Biochemist: The target is a BppU N-terminal domain-containing protein from an uncultured Caudovirales phage: MAIKSNITIDQGTDYEVTINVRDANTTAISLTGFTGLAQLRKYYTSSRKYDFGVTVSANTGEVTMSMSAANTANIAAGRYVYDCVLISNTNVVSRIVEGIVTINPRVSR

The starting binder is a nanobody, numbered sequentially along its chain: QVQLVESGGGLVQPGGSLRLSCAASGFTLDYLAMGWFRQDPGKEREFVAALILRVDHAAYADSVKGRFTISRDNAKNTLYLQMNNPKPEDTAVYYCARPRGFDTVNLNSPDFYWGQGTQVTVSS

How does it sit?

Structural biologist: All the complexes here are computed, so structures and binding outcomes are predictions, not measurements. The binder's CDR3 runs along the target strand from N91 to R95, pairing backbones through D103, V105 and L107. CDR2 covers target L37, V85 and I87, with binder R54 forming a salt bridge to target D83. CDR1 rests against target Y44 and T45.

Biochemist: Is the binder worse after L53W+F102W?

Structural biologist: Yes, it is predicted to bind worse. In CDR2, either side chain at 53 only grazes target R41. In CDR3, F102 packs against target R95, whereas tryptophan makes a backbone hydrogen bond instead. Packing on target A38, T45 and V93 also thins.

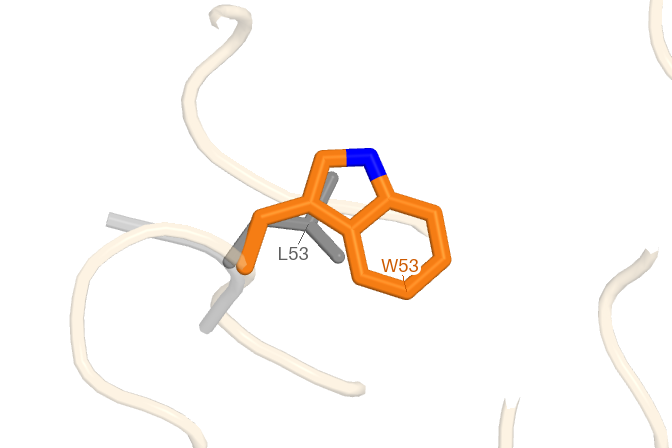
L53W, with no target residue near enough to draw; close-ups show old side chains in gray, new ones in orange and target residues in blue. Dashes in these pictures mark polar contacts in a single prediction; a bond that most other predictions lack is treated as absent in the text.

Biochemist: What would you anticipate from T28D+V55L?

Structural biologist: A predicted decline. Leucine keeps valine's contacts and adds packing on target Q39, but CDR1 position 28 loses its faint touch on target T45. Binder D30 leaves Y44 and T45, and binder D56 loses its salt bridge to K49, which may outweigh the gains.

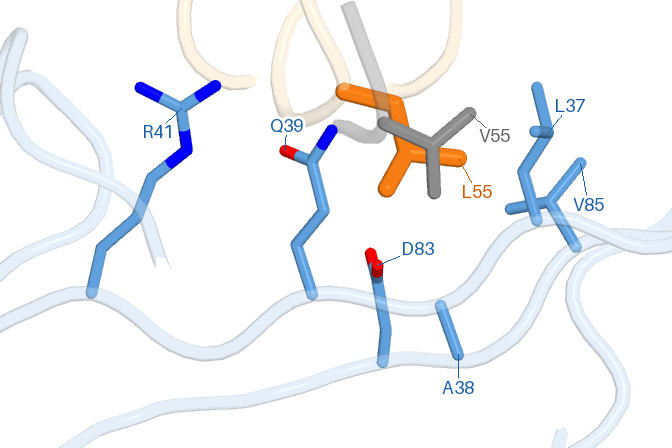
V55L beside target L37, A38, Q39 and V85.

Biochemist: Is D103N+N106S better, worse or equivalent?

Structural biologist: Far worse in the prediction, with no reliable pose. Binder D103 normally forms a salt bridge with target R95 and hydrogen-bonds to the A2 backbone, while N106 leans on target V92. Asparagine's missing charge is a plausible cause, though serine also offers less packing.

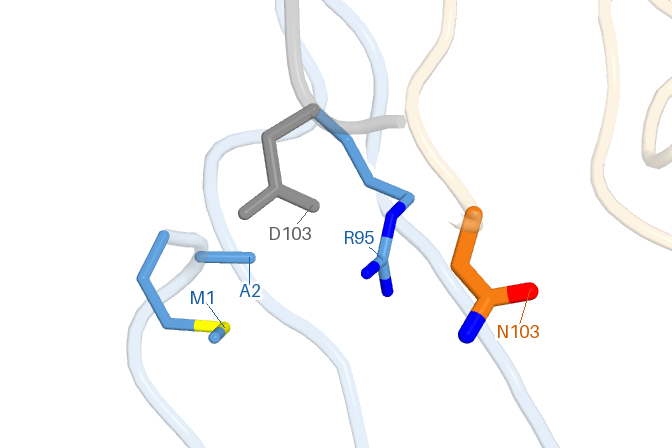
D103N overlaid on the earlier pose, near target M1, A2 and R95.

Biochemist: Does L32F+D103G cost us anything?

Structural biologist: Yes, predicted binding drops sharply, and the binder has no convincing placement. Glycine removes the carboxylate facing target R95, while phenylalanine may crowd target V93, where CDR1's L32 sits.

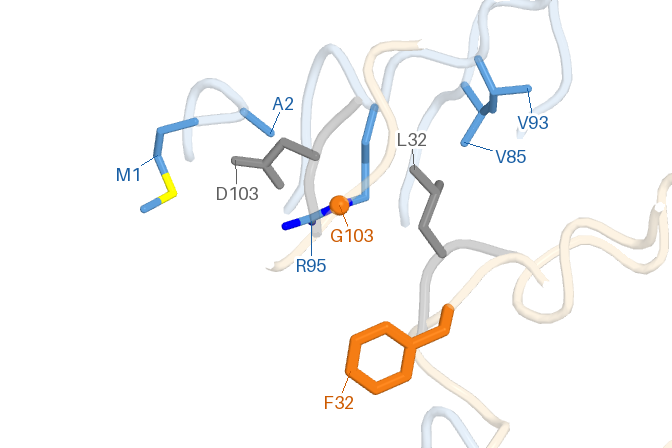
D103G and L32F overlaid on the earlier pose, near target A2, V93 and R95.

Biochemist: Does D103F+N108Q make a worse binder?

Structural biologist: Yes, far worse by prediction, again without a dependable pose. Glutamine might disturb binder N108's hydrogen bond to the target T90 backbone. Still, three different replacements of D103 share this result, suggesting that its charge matters, although none comes alone.

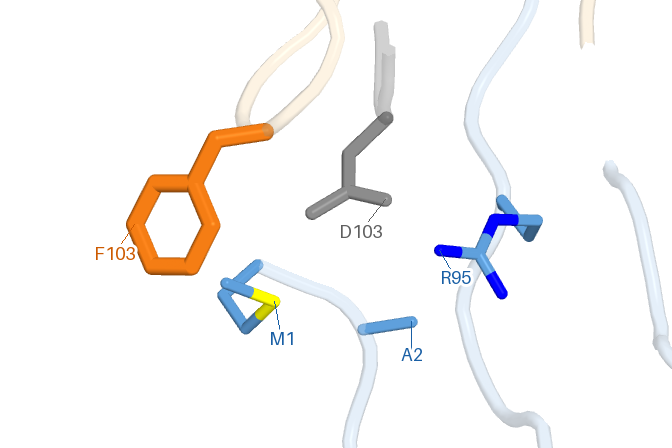
D103F overlaid on the earlier pose, near target M1, A2 and R95.

Biochemist: What do you expect from R54M+V55I?

Structural biologist: A steep predicted decline, with the pose unresolved. Methionine cannot replace arginine's salt bridge to target D83, and isoleucine may fit poorly where valine nestles against target L37, A38 and V85.

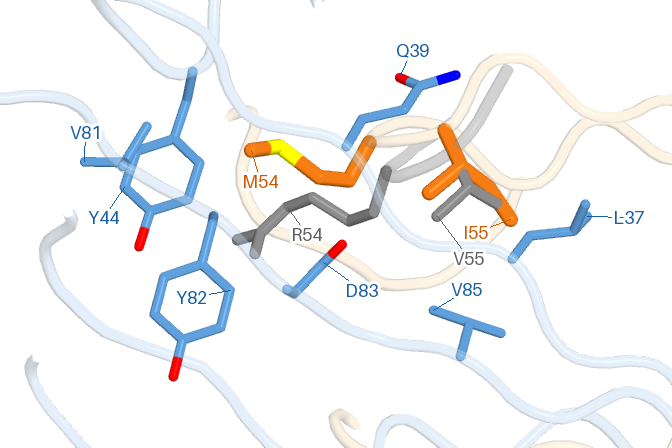
R54M and V55I among target L37, Q39, Y44, D83 and V85.

Biochemist: How do you rate Y31F+P99D?

Structural biologist: A better binder in the model, and both mutations enter the working design. Neither original residue has a steady target contact, nor does D99 in CDR3, but F31 in CDR1 gains a backbone hydrogen bond to target R95. Binder R54 adds a salt bridge to E98 and binder T104 a hydrogen bond to S94, while D30 loses its packing. The benefit may be indirect, through loop positioning.

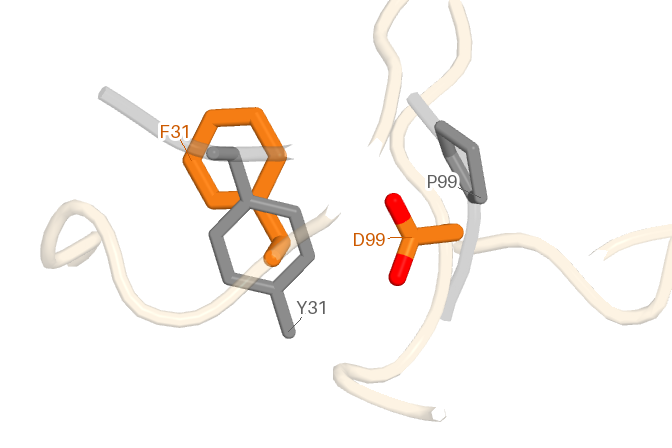
Y31F and P99D, with no target residue near enough to draw.

Biochemist: Is there a cost to I52V+H57E+V105P?

Structural biologist: Yes, a large predicted loss, leaving no trustworthy pose. Binder I52 and H57 cover the hydrophobic patch of target L37, I87 and V93; valine is smaller and glutamate brings charge. Proline also lacks the amide hydrogen for backbone pairing, which V105 does with target V93. Any of these could be responsible.

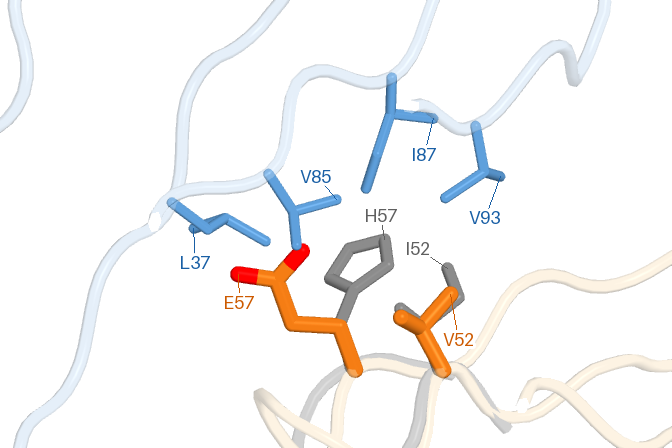
I52V and H57E overlaid on the earlier pose, near target L37, V85, I87 and V93.

Biochemist: Is L32F+L107F worse than the working design?

Structural biologist: Yes, it is predicted to bind far worse, with no credible placement. Both leucines touch target V93, with L32 also against R95 and L107 against N91. Aromatic rings may be too bulky beside that strand.

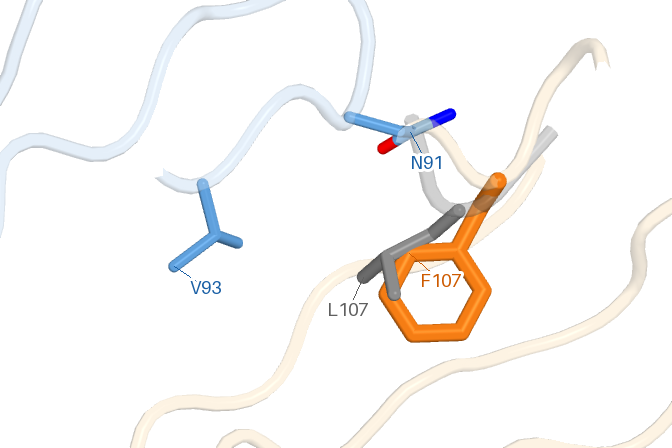
L107F beside target N91 and V93.

Biochemist: What would L29S+L53W do?

Structural biologist: Essentially nothing to predicted binding, so neither is kept. Serine gives up the CDR1 leucine's packing on target Y44 and T45, which seems dispensable, and position 53 has no steady contact either way. That casts some suspicion on F102W in the first candidate, though the background differs.

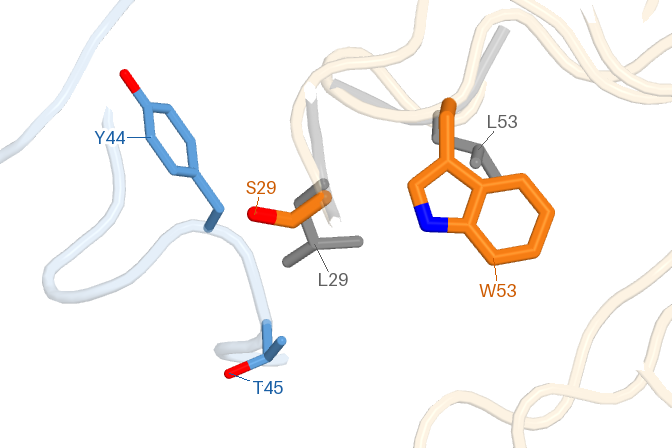
L29S and L53W, with target Y44 and T45.

Biochemist: Better, worse or equivalent with L29I+D56N?

Structural biologist: Predicted to be worse. Isoleucine keeps target Y44 but loses T45, and serine has just shed both without apparent harm. D56 in CDR2 lies loosely near target R41 and K49, so removing its negative charge is the likelier explanation.

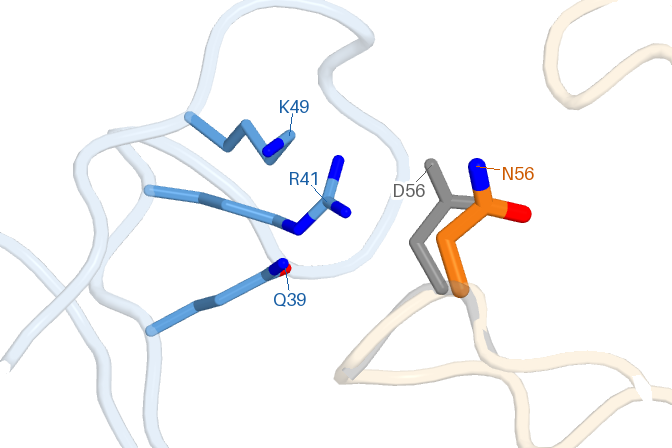
D56N near target Q39, R41 and K49.

Biochemist: Do we lose anything with L29S+R54S+T104E?

Structural biologist: No, predicted binding improves, and all three join the working design. S54 trades arginine's salt bridges for a hydrogen bond to target D83, and no longer puts a positive charge near target R95. E104 keeps the hydrogen bond to target S94 and packs on V92, while S29 still touches target Y44. Relieved repulsion may help, but the credit cannot be divided.

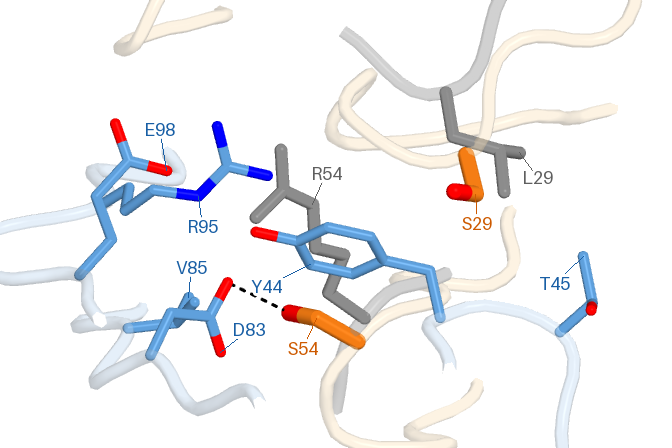
R54S and L29S, with target Y44, T45, D83, R95 and E98.

Biochemist: Is binding worse after F102G+N108E?

Structural biologist: No, it is predicted to be better, and both are carried forward. F102 has no steady contact by now, and glycine only brushes target R95. E108 swaps a hydrogen bond to the target T90 backbone for hydrogen bonding and packing with N91. Binder S29 and D103 also gain contacts with R95, perhaps because the ring's removal makes room.

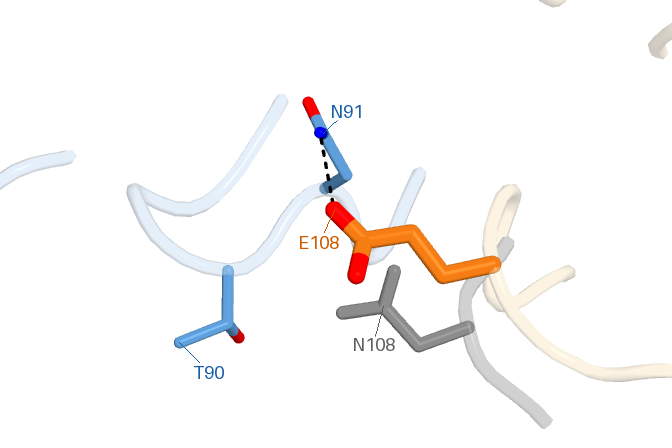
N108E beside target T90 and N91.

Biochemist: What do you anticipate for P110G+F112Y?

Structural biologist: Essentially no predicted change, so the working design stands. Neither CDR3 position engages the target steadily, before or after.

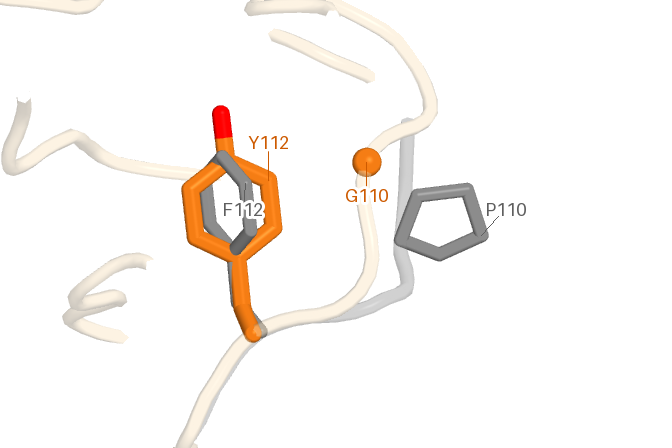
P110G and F112Y, with the old binder overlaid on the new pose and no target residue near enough to draw.

Biochemist: How does F27V+V105N compare?

Structural biologist: Far worse in the model, with no reliable pose. CDR1's F27 only skims target T45, but may support its own loop. V105 pairs with the target V93 backbone, and asparagine, like proline, favors strand geometry less than valine does. Either mutation could be at fault.

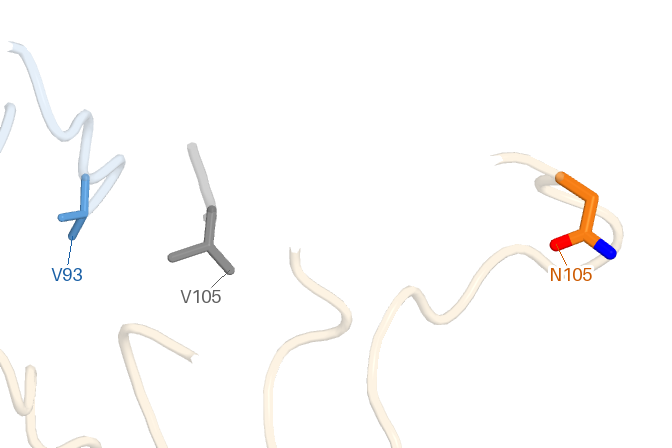
V105N overlaid on the earlier pose, beside target V93.

Biochemist: Does F27Y+S54I cost us binding?

Structural biologist: Yes, the predicted loss is large. Tyrosine makes no steady contact, and binder S29 loses its hold on target Y44 and R95. Isoleucine packs on target Y44 and D83 but cannot hydrogen-bond to the carboxylate. As with methionine, leaving D83 without a polar partner may be costly, though neither mutation is isolated.

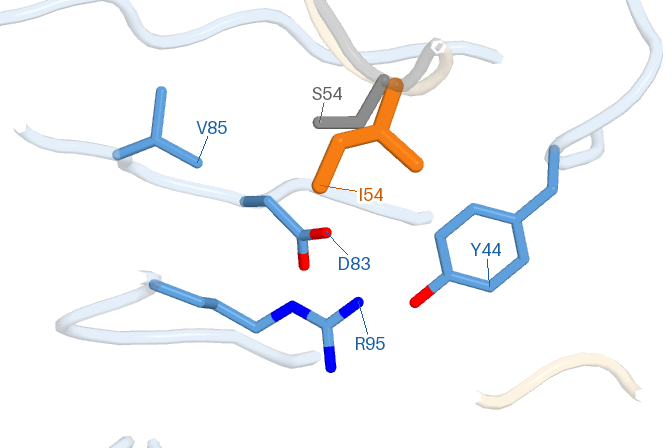
S54I among target Y44, D83, V85 and R95.

Biochemist: Which design comes out best, and what does this target want?

Structural biologist: The best carries L29S+Y31F+R54S+P99D+F102G+T104E+N108E and is predicted to bind far better than the start, with a confidently modeled interface: QVQLVESGGGLVQPGGSLRLSCAASGFTSDFLAMGWFRQDPGKEREFVAALILSVDHAAYADSVKGRFTISRDNAKNTLYLQMNNPKPEDTAVYYCARDRGGDEVNLESPDFYWGQGTQVTVSS

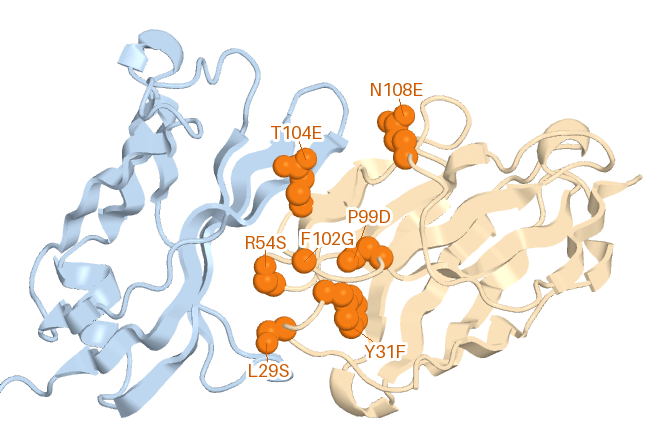
The final complex, with the target pale blue, the binder pale orange and the changed side chains as orange spheres.

Structural biologist: Since mutations come in groups, single-position preferences are inferences. The predictions favor a CDR3 paired with target N91 to R95, with aspartate at binder 103 facing R95, strand-friendly valine at 105 and leucine at 107. Glutamates at 104 and 108 suit target S94 and N91, and glycine is welcome at 102.

In CDR2, they favor I52, V55 and H57 over the target's hydrophobic patch, a hydrogen-bond donor such as serine at 54 for target D83, and an acid at 56 near target R41 and K49. In CDR1, they favor keeping F27 and L32. Avoid neutralizing 103, placing a hydrophobic side chain at 54, putting aromatic bulk at 32 or 107, or disrupting the strand at 105.